The target is human Grifin (GRIFIN): MAVQSKAFCAGGLAPGWKLLVQGHADSGEDRFETNFLLETGDIAFHIKPRFSSATVVGNAFQYGRWGPEQVSSIFPLAPGEPFEIEVSWDAEHFHVYAPEHKVLQFPCRQRPLGATTRVRVLSDHCLAQVELAKRGLSWGDRGY

The starting binder is a nanobody: QVQLVESGGALVQPGGSLRLSCAASGFTFSSYDMRWYRQAPGKEREWVAYISDSGSSTSYEDSVKGRFTISRDDARNTVYLQMNSLKPEDTAVYYCATVGWYDTGGFDYWGQGTQVTVSS

Predicted complex (target, then binder):
Amino acid sequence: MAVQSKAFCAGGLAPGWKLLVQGHADSGEDRFETNFLLETGDIAFHIKPRFSSATVVGNAFQYGRWGPEQVSSIFPLAPGEPFEIEVSWDAEHFHVYAPEHKVLQFPCRQRPLGATTRVRVLSDHCLAQVELAKRGLSWGDRGY
Amino acid sequence: QVQLVESGGALVQPGGSLRLSCAASGFTFSSYDMRWYRQAPGKEREWVAYISDSGSSTSYEDSVKGRFTISRDDARNTVYLQMNSLKPEDTAVYYCATVGWYDTGGFDYWGQGTQVTVSS
Repeated sequence: MAVQSKAFCAGGLAPGWKLLVQGHADSGEDRFETNFLLETGDIAFHIKPRFSSATVVGNAFQYGRWGPEQVSSIFPLAPGEPFEIEVSWDAEHFHVYAPEHKVLQFPCRQRPLGATTRVRVLSDHCLAQVELAKRGLSWGDRGY
Repeated sequence: QVQLVESGGALVQPGGSLRLSCAASGFTFSSYDMRWYRQAPGKEREWVAYISDSGSSTSYEDSVKGRFTISRDDARNTVYLQMNSLKPEDTAVYYCATVGWYDTGGFDYWGQGTQVTVSS
């Protein structure tokens, strides 16, 4: 069974915050994904590294269905290495960064962001940690 | 090992009621959202209902709103689907599902299904 790490955002996602996800993949077969959930069970934003193709996938899940994928070839992850992914958001987009890399910018397919109240990380191993943090100067030089 | 076992499917007349059960084992049931799906002959599997891990939030596909109710009993590791005012178009194999991986449709773990037949 996949291991879950969870964060709850009472009142929903607010601009000026970010999610830090720290994980570890032992091999290229290990799976890791992050889902931003609404109370309805819809997924406002799904993001996953796809090690088999060295891509990062973004999508959304509405009314029991996945929408079209958005795929980035910027893949700053390696099996056997710890990784850190930062997700931030504004009224229009989710933004995904890894250290020294802008990975993906995903248009919000549903509004308002306040309806998104949970974040869930799934991984093959019990090594994923999630932290909700306020964006600051030490983080802000990434341009958002 | 994760198991989901659906039961309670039957042949019923239009307007009748059924309660489906899904017994879960092999994982910490109270930590997982649960969903019901159904698949009619010749059609793709479609989402029916959702319940959050805490049970505090539910949602339904439009055609079943007001007729179907999803619930969970964490002490019994069981999710239920109460189906009222059944119609012939509700005829399908019903599956429960839990959180899985995106590349497998978002769910790795499915039950075997239970057949519901609503005869006209």

Numbering is sequential along each chain, with no antibody scheme. The site lies mostly on Grifin's strands, where charged residues such as Glu33, Lys48, Arg118 and Arg120 mix with hydrophobic ones, and it extends onto adjoining loops. All structures and binding outcomes here are computed, not measured.

Binder Val99 in CDR3 rests on target Leu122, while binder Gly100 grazes target Glu33 and Leu122. Is the V99M, G100P mutant predicted to improve on the start? Yes, it is an improvement and becomes the current lead. Met99 now lies against target Phe61, while Pro100 only brushes target Glu33. The longer, flexible methionine probably suits that aromatic surface, though the two mutations are not separated here.

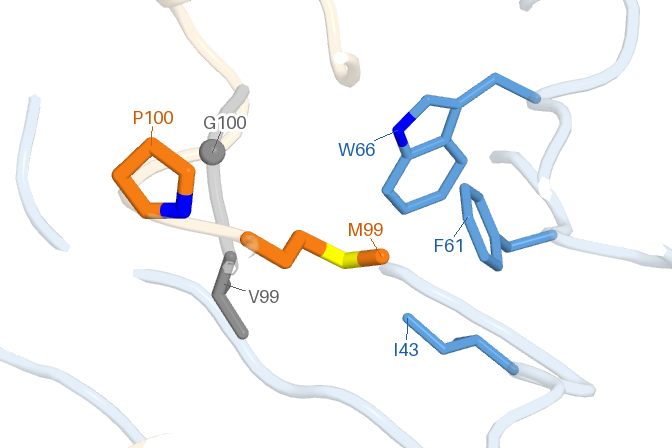
V99M and G100P near target Ile43, Phe61 and Trp66, with the old binder laid onto the new pose, old side chains gray, new ones orange and target residues blue. Here and below, any dashes link polar atoms that lie close in one sampled model; the text counts only contacts that most of the models share.

Binder Ser59 in CDR2 sits against target Thr40 and hydrogen-bonds to its backbone, and binder Pro100 brushes target Glu33. Does S59Y with P100G favour predicted binding or disfavour it? Neither, it seems, so the current lead stays. Tyr59 keeps the packing without the hydrogen bond, and gains and losses elsewhere may cancel out.

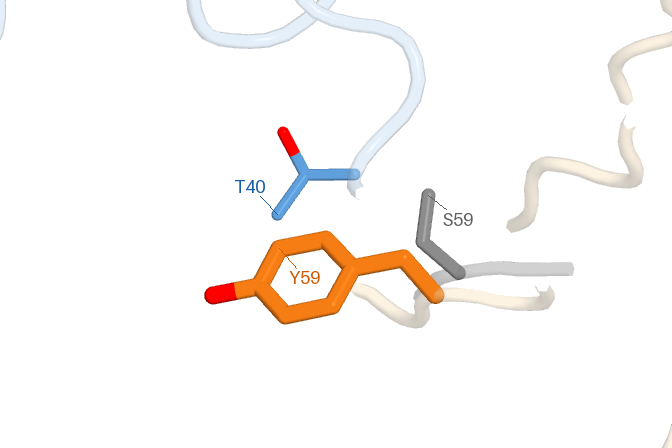
S59Y beside target Thr40.

In CDR3, binder Pro100 and Gly105 make only glancing contact with target Glu33 and Trp66, respectively. Would P100G with G105K leave predicted binding unaffected? Yes, essentially, and neither is kept. Lys105 finds no steady partner, which suggests that its charge has little to offer here.

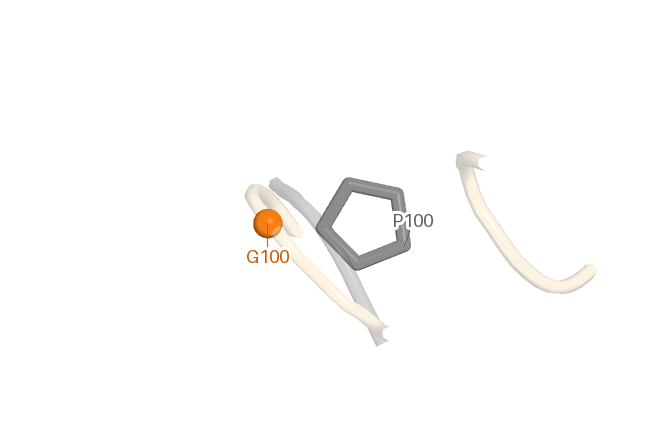
P100G, with no target residue close enough to draw.

Binder Tyr50 in CDR2 covers target Thr40 and Gly41 and hydrogen-bonds to target Arg118. Is Y50W, again with P100G, expected to beat the current lead? No, it is roughly equal and is set aside. Trp50 extends the packing to target Glu39 but gives up the hydrogen bond, plausibly an even trade.

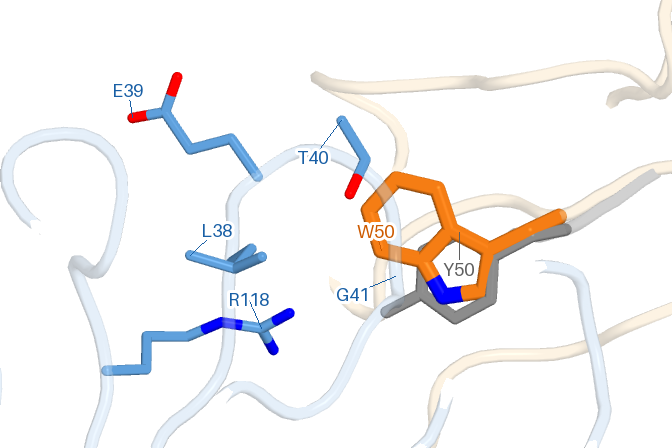
Y50W among target Leu38, Glu39, Thr40, Gly41 and Arg118.

Binder Pro100 still only skims target Glu33. Does P100S alone favour modelled binding or disfavour it? It probably disfavours it, so proline stays. Ser100 grazes target Met1 and the pose shifts. Some contacts form, but binder Tyr102 loses its backbone hydrogen bond to target Glu33, and binder Asp53 its salt bridge to target Arg120. Since position 100 touches so little, it may act through the shape of the loop.

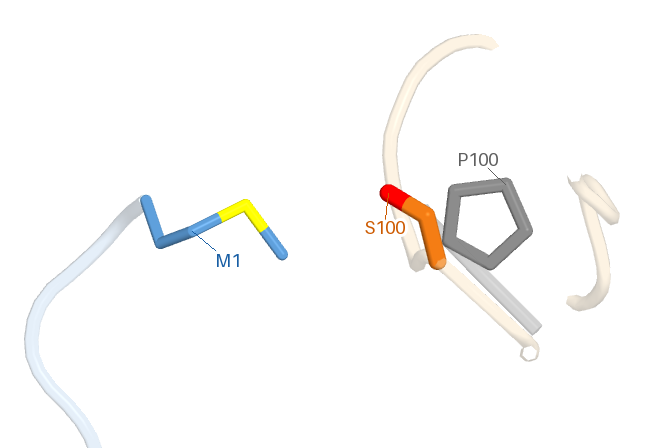
P100S near target Met1.

Binder Asp33 in CDR1 forms salt bridges with target Arg118 and Arg120. Is it true that D33E with P100G would leave binding unaffected? No, predicted binding rises slightly, and this mutant becomes the current lead. Binder Glu33 pairs with Arg120 alone, Gly100 touches little, and binder Ser57 gains a hydrogen bond to target Glu39. These contacts do not clearly explain the gain, and neither mutation can claim it alone.

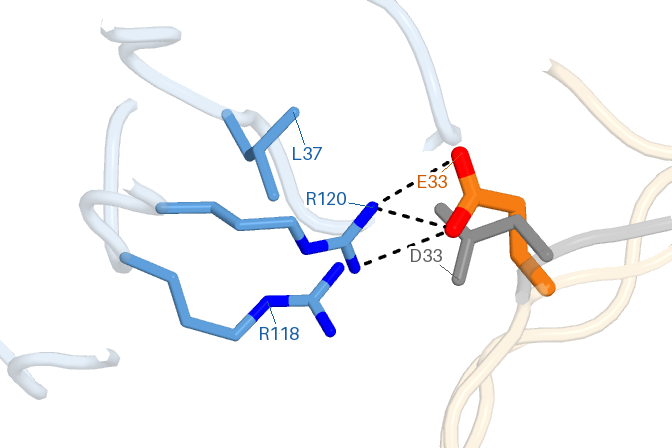
D33E with target Leu37, Arg118 and Arg120.

Binder Glu33 now pairs with target Arg120, and binder Ser52 in CDR2 just reaches target Arg118. Is E33D with S52T a predicted improvement? No, it is roughly equal, and the current lead stands. Asp33 switches to Arg118, while Thr52 lightly touches target Glu39 and Arg118. Either acid appears able to find an arginine partner.

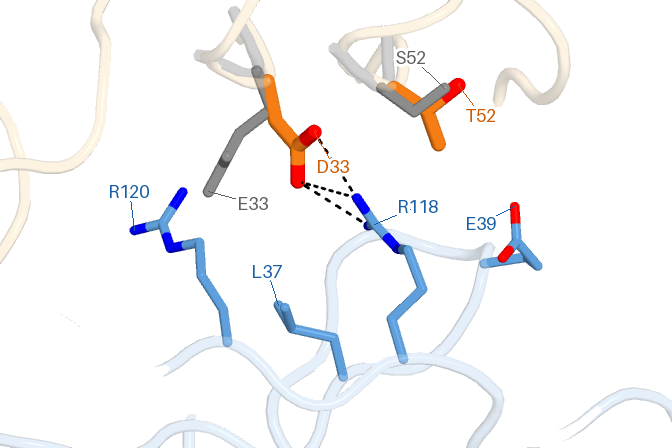
E33D and S52T with target Leu37, Glu39, Arg118 and Arg120.

Binder Glu33 bridges to target Arg120, and binder Ser59 holds the backbone of target Thr40. Does E33D with S59N help or hinder computed binding? Neither, it seems, and the mutant is dropped. Asp33 reaches both target Arg118 and Arg120, and Asn59 reproduces the serine's packing and hydrogen bond. Both mutations conserve the local chemistry, which likely explains the tie.

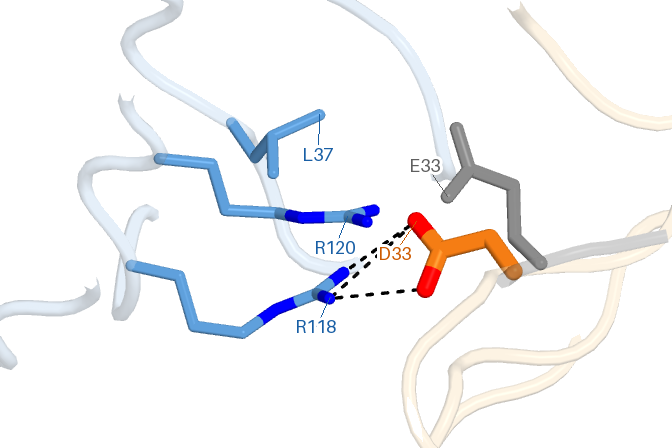
E33D with target Leu37, Arg118 and Arg120.

Binder Ser31 in CDR1 has no steady contact, whereas binder Trp101 in CDR3 spreads over target Arg31, Glu33, Leu122, Ser123 and Asp124. Would S31H with W101D leave predicted binding unaffected? Yes, essentially, so the current lead is unchanged. His31 also lacks a partner, but Asp101 forms a salt bridge with target Arg31, and binder Glu44 gains one with target Arg65. These charge pairs may offset the lost aromatic packing.

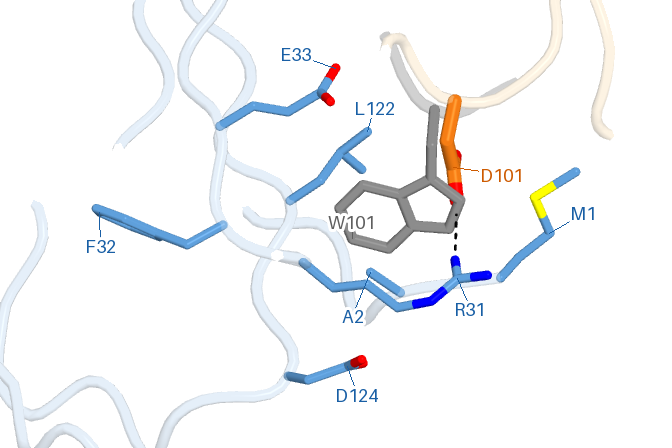
W101D among target Met1, Ala2, Arg31, Phe32, Glu33, Leu122 and Asp124.

Binder Glu33 pairs with target Arg120, and binder Gly106 in CDR3 skims target Trp66. Is E33D with G106S predicted to improve on the current lead? Yes, slightly, and both mutations are carried forward. Asp33 pairs with target Arg118, Ser106 still only skims Trp66, and binder Ser57 loses its hydrogen bond to target Glu39. The contacts offer no clear reason for the gain.

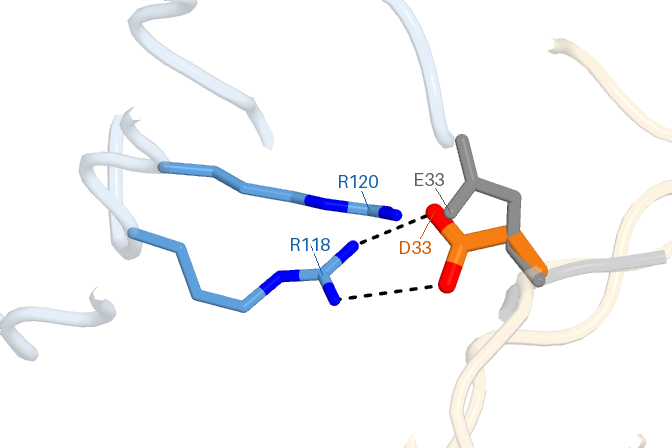
E33D beside target Arg118 and Arg120.

Binder Asp33 pairs with target Arg118, and binder Trp101 covers the patch around target Leu122. Also in CDR3, Tyr102 hydrogen-bonds to target Glu33, Asn59 and Glu69, Asp103 pairs with target Arg50, and Phe107 leans on target Phe61. Do D33Q, W101I, Y102L, D103W and F107W together favour binding or disfavour it? They are predicted to disfavour it greatly and are discarded. The mutant cannot be placed reliably on Grifin, so its contacts are unknown. Removing salt bridges, hydrogen bonds and aromatic packing at once is the likely cause, but no single mutation can be blamed.

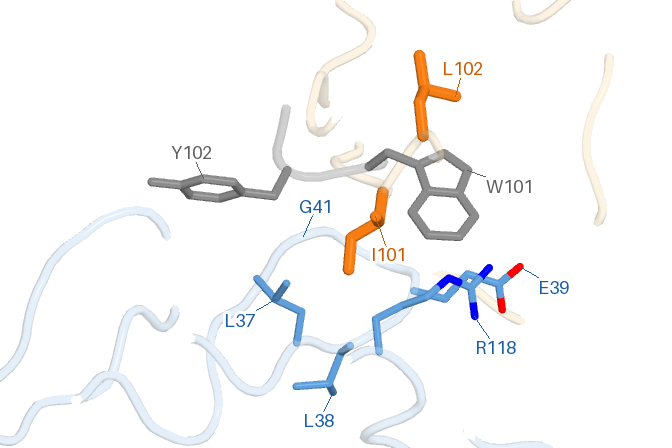
W101I and Y102L, with the old binder laid onto the new pose, near target Leu37, Leu38, Glu39, Gly41 and Arg118.

Binder Met99 nestles against target Ile43, Phe61 and Trp66, and binder Ser106 grazes that same Trp66. Is it true that M99Y with S106G would leave binding unaffected? No, predicted binding drops, and the current lead stays. Tyr99 instead hydrogen-bonds to target Glu33 and Asn35 and lies against target Arg120 and Leu122, while Gly106 still grazes Trp66. The rigid ring probably fits the hydrophobic patch less well than methionine, although S106G may share in the loss.

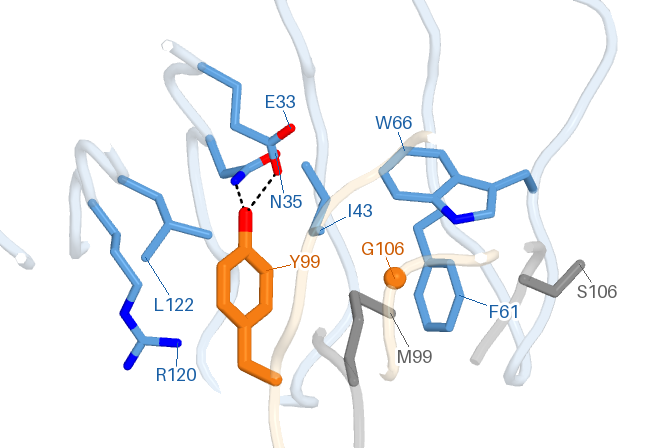
M99Y and S106G with target Glu33, Asn35, Ile43, Phe61, Trp66, Arg120 and Leu122.

Binder Tyr32 in CDR1 lightly touches target Gln4 and Arg120. In CDR3, Ser106 grazes target Trp66, while Thr98, Thr104 and Tyr109 have no steady partners. Is the Y32W, T98K, T104R, S106G, Y109S mutant expected to be an improvement? Yes, a slight one, and it becomes the current lead. Trp32 settles against target Gln4 and Leu122, Gly106 still grazes Trp66, and Lys98 and Ser109 make no lasting contact. Arg104 comes near target Arg31, a potentially repulsive pairing. The larger ring at 32 is a plausible source of the gain, but it is not tested alone.

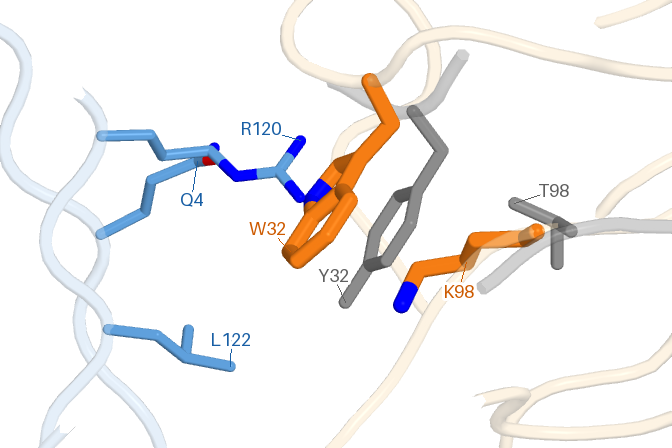
Y32W and T98K with target Gln4, Arg120 and Leu122.

Binder Ser54 in CDR2 has no stable contact with Grifin. Does S54E favour modelled binding or disfavour it? Neither, it seems, so serine stays. Glu54 finds no partner either, which may be why it matters little, even though binder Asp53 and Asp103 lose salt bridges to target Arg118 and Lys48, respectively.

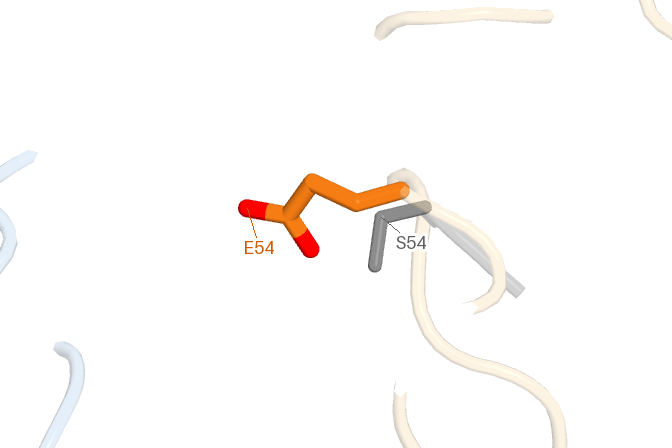
S54E, with no target residue near enough to draw.

In CDR1, the backbone of binder Ser31 hydrogen-bonds to target Gln4 and Lys6, and binder Arg35 hydrogen-bonds to the backbone of target Gly41. Would S31N with R35N leave binding unaffected? No, predicted binding drops, and neither is kept. Asn31 retains only the bond to Lys6, and binder Asn35 has no steady contact. Despite some gains elsewhere, binder Trp32, Tyr37 and Met99 also lose packing. Asparagine may be too short to do the arginine's job, though the two effects cannot be separated.

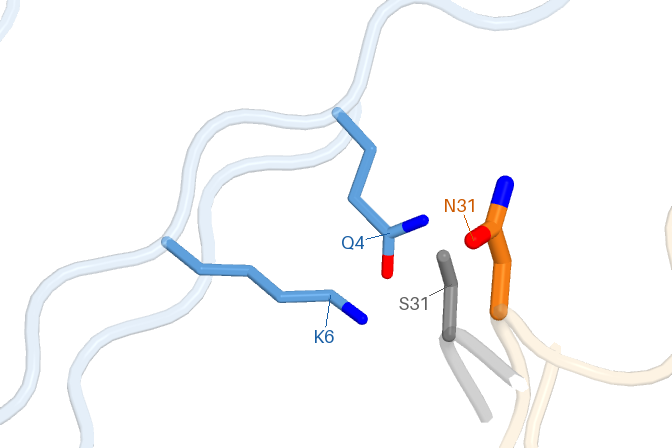
S31N beside target Gln4 and Lys6.

The best design overall carries Y32W, T98K, V99M, T104R and Y109S. Its modelled interface is confident, and it is predicted to bind far better than the start.

Its sequence is: QVQLVESGGALVQPGGSLRLSCAASGFTFSSWDMRWYRQAPGKEREWVAYISDSGSSTSYEDSVKGRFTISRDDARNTVYLQMNSLKPEDTAVYYCAKMGWYDRGGFDSWGQGTQVTVSS

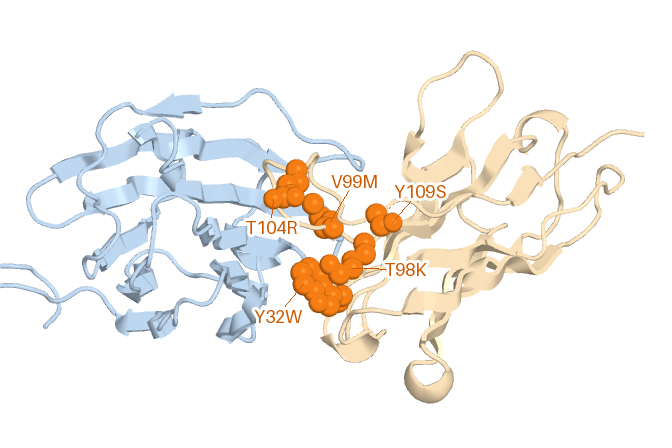
The whole final complex, with the target pale blue, the binder pale orange and side chains that differ from the start as orange spheres.

The predictions favour a binder with a flexible hydrophobic side chain at 99, where methionine meets target Ile43, Phe61 and Trp66. Aromatic residues surround it in the best design: Trp32 and Trp101 on target Leu122, Phe107 on target Phe61, and Tyr102 hydrogen-bonded to target Glu33, Asn59 and Glu69. Aspartate also appears tolerated at 101.

Grifin's basic residues are met by binder acids: aspartate or glutamate at 33 for target Arg118 or Arg120, Asp53 for target Lys6 and Arg118, and Asp103 for target Lys48 and Arg50. Binder Arg35, an aromatic at 50 and a polar residue at 59 hold the target loop at Thr40 and Gly41, while framework Tyr37 and Trp47 rest on the loop at target Gly64. Glycine or proline suits binder position 100.

The predictions argue against replacing the CDR3 contact residues and Asp33 all at once, against the pairs M99Y with S106G and S31N with R35N, and probably against serine at 100. Adding a charge with no partner, as at binder positions 54 and 105, brings no expected benefit.